How does a small helical protein hold on to a surface that is rich in acidic side chains, yet also offers aromatic rings, nonpolar patches and backbone groups in need of hydrogen bonds? That is the problem posed by this site on a Mut7-C RNAse domain-containing protein from Uliginosibacterium sp. Every structure here, and every gain, loss or tie, comes from computation rather than measurement.

Target: MTLLAKLLSTDLARISSACHGVRGLHDMRQLRTLAEHLDEIRQHAHAVAALTAEHERLPALDFVLHKLEHVRKSSQCLCALYLVDDLFSPVDEARQGNIRILDTVRTGEVLDHYACQCTHCGARYEVEENEYYRTWWAWRVAPTRPLARPAPRQAIAVHA

Starting binder, 64 residues: MTERQQELLALIHQIQDEHGGRISNTDLAKKLRANGFTYEDAASLAEEVPTKMVKSVAVKFEKL

Structure prediction before any mutation:
């Protein structure tokens, strides 16, 4: 059963399984093929939410919609998606070859953040490891060194 | 714990619950500062309640 067929099913477990598959997917050909169906997937997500007791979409499906929209509408690297999710561990991403951990920064014994670089586009991130009920990760664009001329206006806004 | 420490810890849990436990320690520290708490308050709490979360909040306060 294809990822698309699972995403368009009425079985919540099957949909959830497909969402995890899409989260880890880096093959741009497959992602672009899925993104061609984005409007259908979005419509189906609304219909499935109406079937739940709380009329809520699954958070994993919301991420899939965001990832496919990113693939369809943006030329930015997939790593920009780290900024909008809390399940991307820098250690796991490094193990998969997507990220290089440049430094593990500590204040005393307390982990402050990981300094990371995307292996695909070179973008740099600072990643906080947070703990509340479970471990989760907050990714932020790392400060870049200013050029001799003024830096781009938007770089400061992405840090907050 | 002192009254000040109790107030800080309660506010931390309130903010965490309002965000479903998905607020970074940096953003949490910013909100605590906006509510009038200081690095000294956070460091004092970390000595009394030395959980990973509270110690991390104190570190982020220091860097604000």
């Amino acid at each position: 059963m294809t990822l698309l067929a699972k995403l368009l099913s009425t079985d919540l477990a099957r949909i959830s399984s497909a969402c995890h598959g899409v989260r880890g997917l880096h093959d741009m050909r497959q992602l672009r093929t899925l993104a061609e169906h984005l409007d259908e997937i979005r419509q189906h997500a609304h219909a499935v939410a109406a079937l739940t007791a709380e009329h809520e979409r699954l958070p994993a499906l919301d991420f899939v919609l965001h990832k496919l929209e990113h693939v369809r509408k943006s030329s930015q690297c997939l790593c920009a998606l780290y900024l909008v999710d809390d399940l991307f561990s820098p250690v796991d991403e490094a193990r998969q070859g997507n990220i290089r951990i440049l430094d593990t920064v500590r204040t005393g014994e307390v982990l402050d953040h990981y300094a990371c670089q995307c292996t695909h586009c070179g973008a740099r991130y600072e990643v906080e490891e947070n703990e509340y009920y479970r471990t989760w990760w907050a990714w932020r664009v790392a400060p870049t060194r200013p050029l001799a001329r003024p830096a781009p206006r938007q770089a400061i806004a992405v840090h907050a | 714990m002192t009254e000040r420490q109790q107030e800080l810890l309660a506010l931390i849990h309130q903010i965490q619950d309002e965000h479903g436990g998905r607020i970074s320690n940096t953003d949490l520290a910013k909100k605590l500062r906006a509510n009038g708490f200081t690095y000294e308050d956070a460091a004092s709490l970390a000595e009394e309640v030395p959980t990973k979360m509270v110690k991390s909040v104190a570190v982020k306060f220091e860097k604000l």

The site spans target strands carrying T107, V110, D112, E128 to E131, W136 and A138, and loops carrying D86, Y132 and R134. Each variant makes one mutation in the template, the best binder so far.

## Q16M in helix 1

Will the target be bound less tightly after Q16M? Prediction: yes, less tightly.

The binder's Q16 rests against target Y132. Methionine has similar reach but lacks the amide, and the variant finds no reliable placement. A polar tip may matter beside this ring.

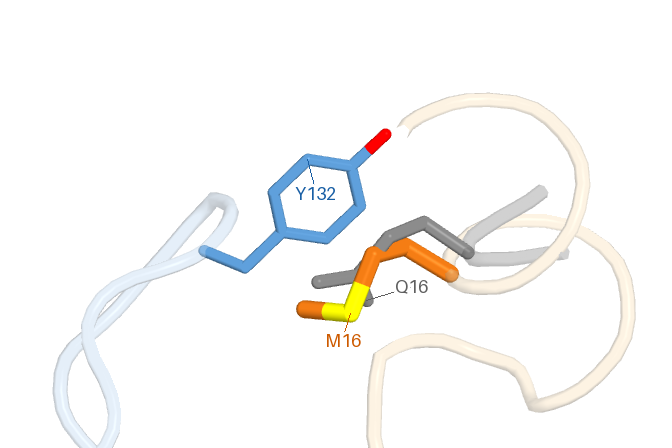
Q16M beside target Y132, with the old side chain gray, the new one orange and the target's residues blue. Dashes in these pictures mark polar contacts in a single prediction; the description keeps to bonds found in a majority of the models.

## E62D in helix 4

Would E62D make this binder worse at binding the target, or better? Prediction: neither.

The binder's E62 only grazes target T107, and the shorter aspartate makes no lasting contact. There is apparently little to lose, and the template stays.

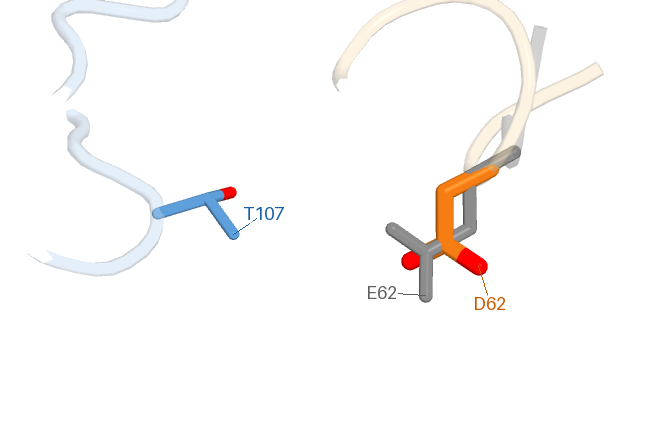
E62D with target T107.

## R22N in the loop before helix 2

Could R22N give the binder a tighter hold? Prediction: no, a looser one.

The binder's R22 lies against target W136 and D86, forming a salt bridge with the latter despite the like charge of target R134 nearby. With asparagine, the binding pose becomes uncertain. A short, neutral side chain probably cannot replace either the reach or the charge.

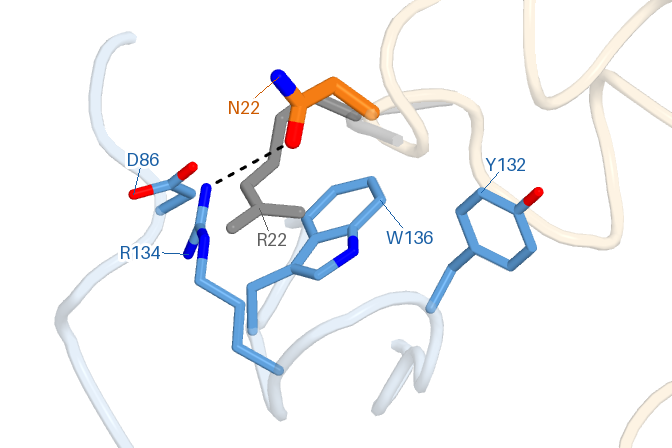
R22N among target D86, Y132, R134 and W136.

## R22Y in the loop

Is R22Y an improvement over the template? Prediction: no, a step backward.

Tyrosine could in principle stack on target W136, but it cannot form arginine's salt bridge to D86, and no dependable pose emerges. Bulk alone seems insufficient.

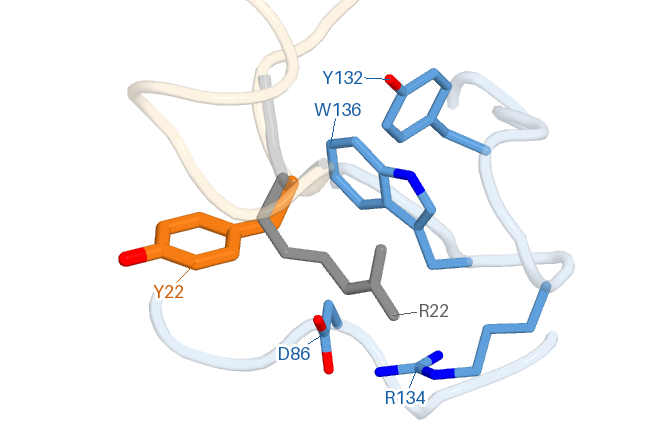
R22Y laid onto the earlier design's pose, with target D86, Y132, R134 and W136.

## V59A in helix 4

Does V59A leave the binder binding better or worse? Prediction: better.

The binder's V59 sits against target T107 and V110, and alanine keeps those partners with less bulk. It may fit the space more comfortably, and it also favors helices more than valine does. V59A enters the template.

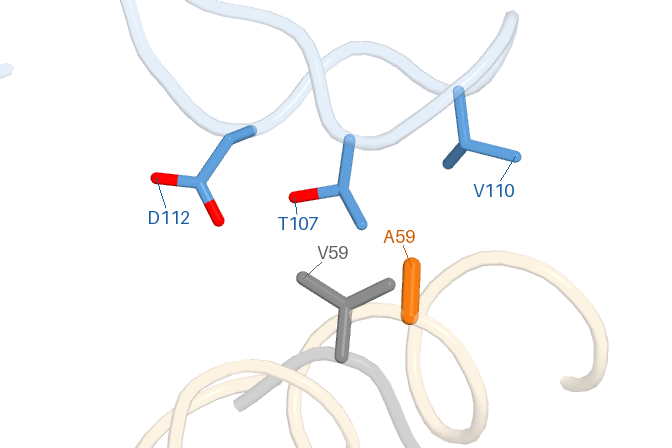
V59A with target T107, V110 and D112.

## K60D in helix 4

Will the target be bound less tightly after K60D? Prediction: yes, far less tightly.

The binder's K60 forms salt bridges with target D112 and E128 and a hydrogen bond to the D112 backbone. Aspartate brings negative charge to this acidic spot, a likely reason the variant cannot be placed with confidence.

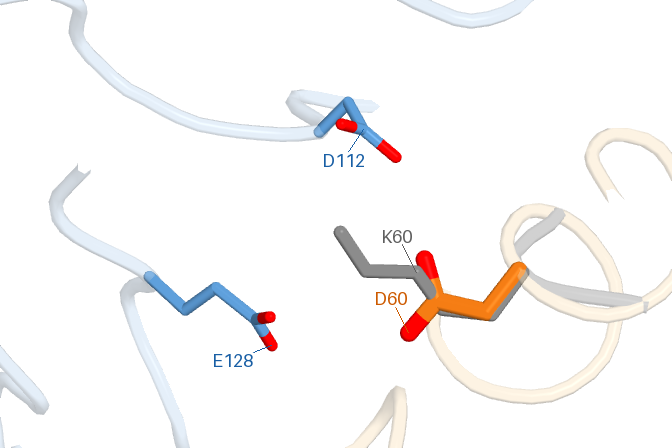
K60D laid onto the earlier design's pose, with target D112 and E128.

## R22V in the loop

Would R22V make binding worse or better? Prediction: much worse.

Short, branched valine offers neither a charge for target D86 nor a long surface for W136, and its pose is unresolved. Asparagine, tyrosine and valine all lack arginine's positive charge, which suggests that the salt bridge outweighs any repulsion from target R134.

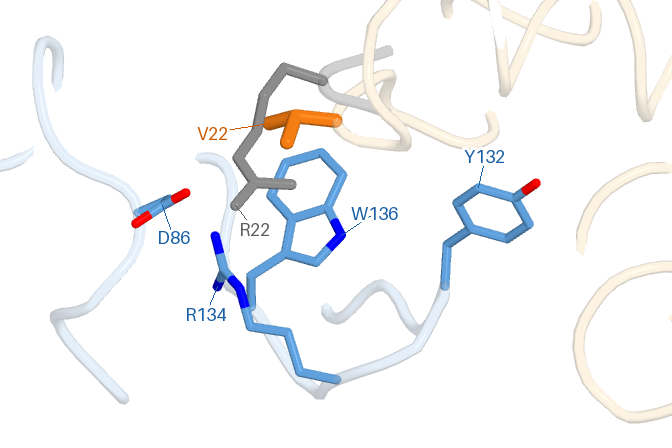
R22V among target D86, Y132, R134 and W136.

## M53T in helix 4

Could M53T tighten the binder's hold? Prediction: yes, a tighter hold.

The binder's M53 merely brushes target E131, whereas threonine hydrogen-bonds to that residue's backbone. Trading a marginal contact for a directed polar one plausibly explains the gain. M53T joins V59A in the template.

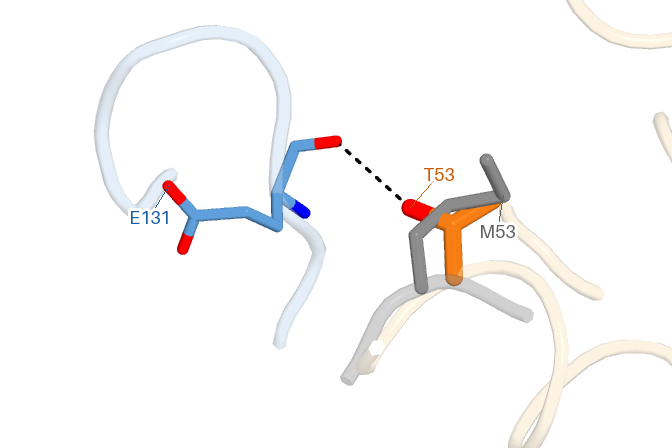
M53T with target E131.

## K60I in helix 4

Does K60I improve on the template? Prediction: no, it is a long step backward.

Isoleucine cannot reproduce lysine's bonds to target D112 and E128, and no convincing pose results. Since this side chain is neutral, repulsion is probably not the whole explanation for K60D.

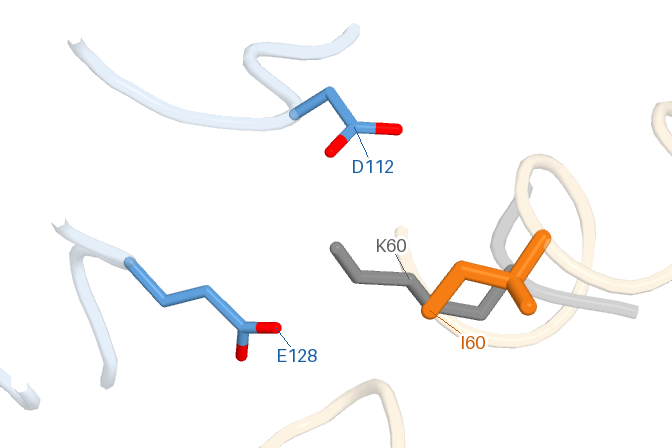
K60I with target D112 and E128.

## K60Y in helix 4

Is binding better or worse with K60Y? Prediction: far worse.

Tyrosine has length and can donate a hydrogen bond, yet the binder's placement is again in doubt. The common thread at position 60 appears to be the loss of a flexible cation between target D112 and E128.

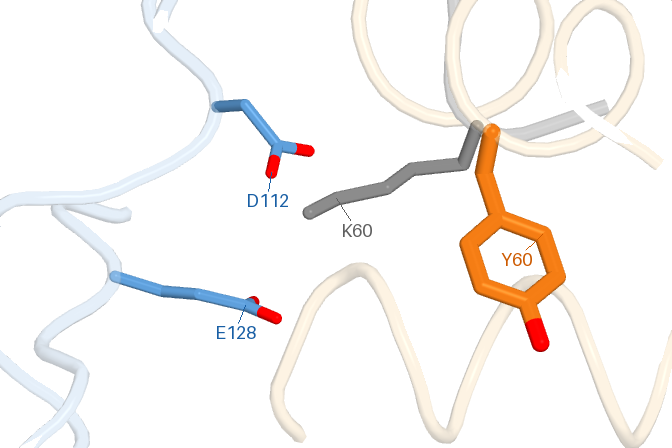
K60Y with target D112 and E128.

## A59L in helix 4

Will the binder hold less tightly after A59L? Prediction: yes, much less tightly.

The binder's A59 nestles against target T107 and V110, while the leucine variant has no trustworthy pose. Leucine also favors helices, so size is the likelier explanation: alanine does best, valine less well and leucine worst.

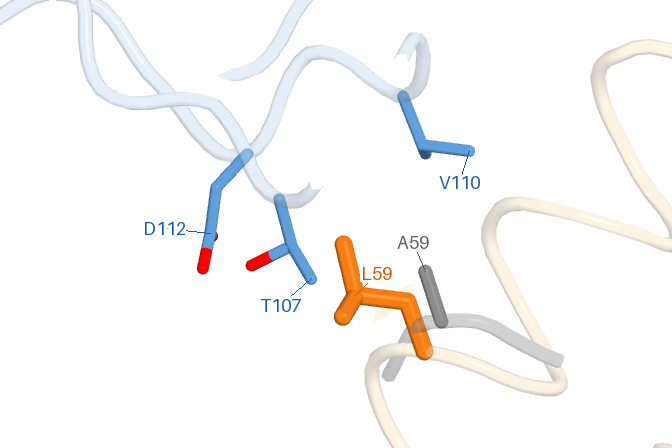
A59L with target T107, V110 and D112.

## K52D in helix 4

Would K52D make this a worse binder or a better one? Prediction: worse.

The binder's K52 leans on target E129 and forms a salt bridge with it. Aspartate gives that up and sits near the like charge of target E131, so repulsion presumably replaces attraction.

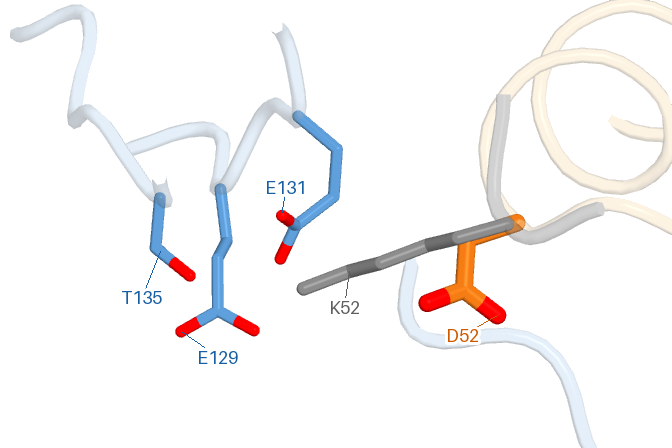
K52D with target E129, E131 and T135.

## K63E in helix 4

Could K63E give a tighter hold on the target? Prediction: no, a far looser one.

The binder's K63 lies against target D112 in a salt bridge, and glutamate puts a like charge there instead. The binder's K60 also loses its hydrogen bond to the D112 backbone, suggesting that one mismatched charge can unsettle a neighbor.

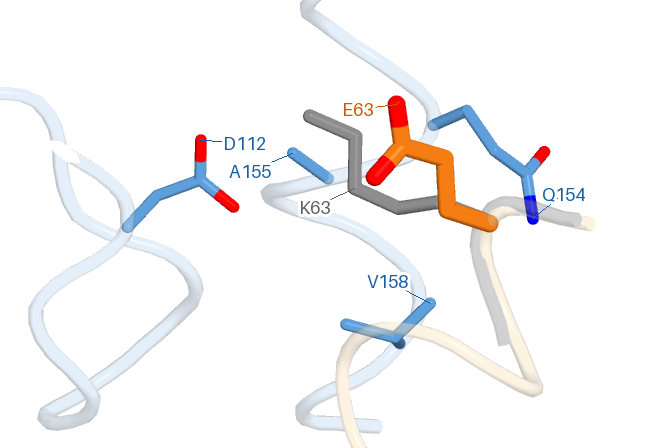
K63E with the old binder laid onto the new pose, showing target D112, Q154, A155 and V158.

## G21A in the loop

Is G21A an advance on the template? Prediction: no, a large setback.

The backbone of the binder's G21 hydrogen-bonds to target W136. Alanine has the same backbone groups, yet no clear pose is found. The loop may need a bend that glycine adopts easily, or may lack room for a methyl group.

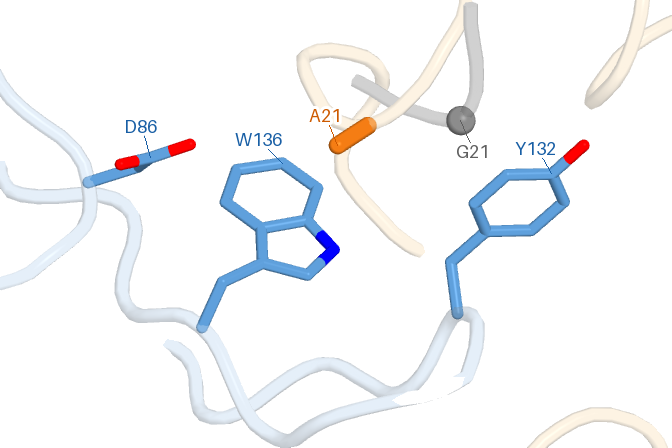
G21A laid onto the earlier design's pose, with target D86, Y132 and W136.

## S24T in the loop

Does S24T leave binding better or worse? Prediction: better.

The binder's S24 lightly touches target E128, N130, W136, A138 and R140. Threonine keeps all but R140, while the binder's N25 loses its side-chain hydrogen bond to target N130. These contacts do not explain the gain. S24T is carried forward.

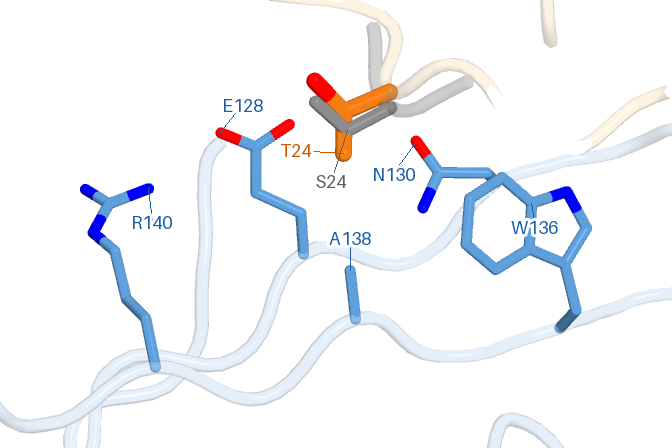
S24T with target E128, N130, W136, A138 and R140.

## I23V in the loop

Will the target be bound less tightly after I23V? Prediction: no, about equally tightly.

The binder's I23 skims target N130 and W136, and valine skims only W136. Such faint contact seems to count for little, and the template keeps isoleucine.

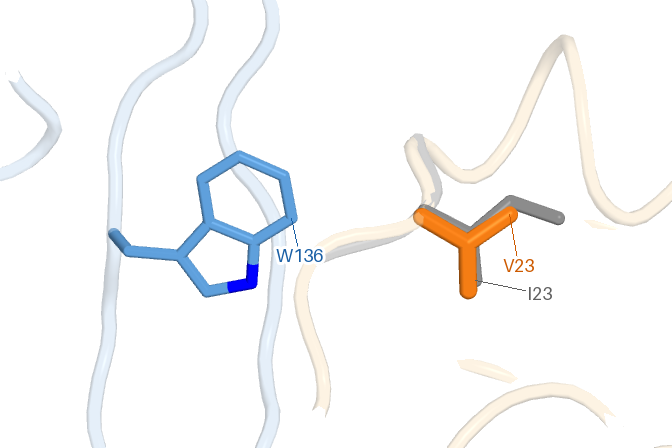
I23V with target W136.

## What the target asks of a binder

The best design combines S24T, M53T and V59A. It is predicted to bind far better than the starting binder, with a confidently modelled interface.

Final binder: MTERQQELLALIHQIQDEHGGRITNTDLAKKLRANGFTYEDAASLAEEVPTKTVKSVAAKFEKL

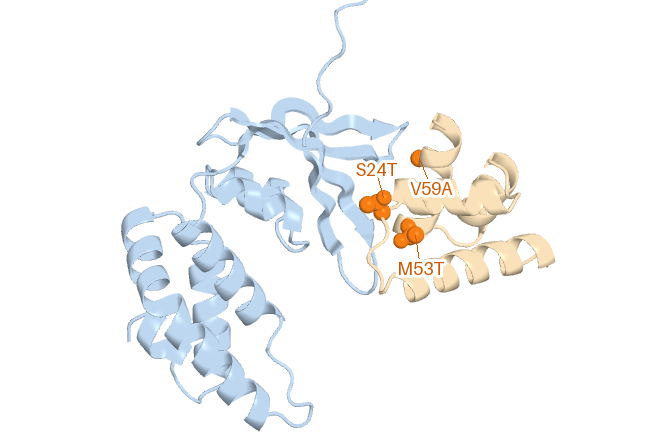
The whole final complex, with the target pale blue, the binder pale orange and the side chains that differ from the start as orange spheres.

The predictions favor long, positively charged side chains facing the target's acids. In the final model, the binder's R22 pairs with target D86 and rests on W136, K52 pairs with E129 and E131, and K60 and K63 pair with D112.

They also favor glycine at binder position 21, alanine at 59, glutamine over methionine at 16, and threonine at 24 and 53, although the T53 hydrogen bond is not evident in the final model. The binder's D17, N25 and T26 hydrogen-bond to target Y132, N130 and E128 respectively, but go untested. Positions 23 and 62 tolerate the conservative mutations tried.

The things to avoid, by these predictions, are acids at binder positions 52, 60 and 63, neutral replacements for R22 or K60, and added bulk at 21 or 59.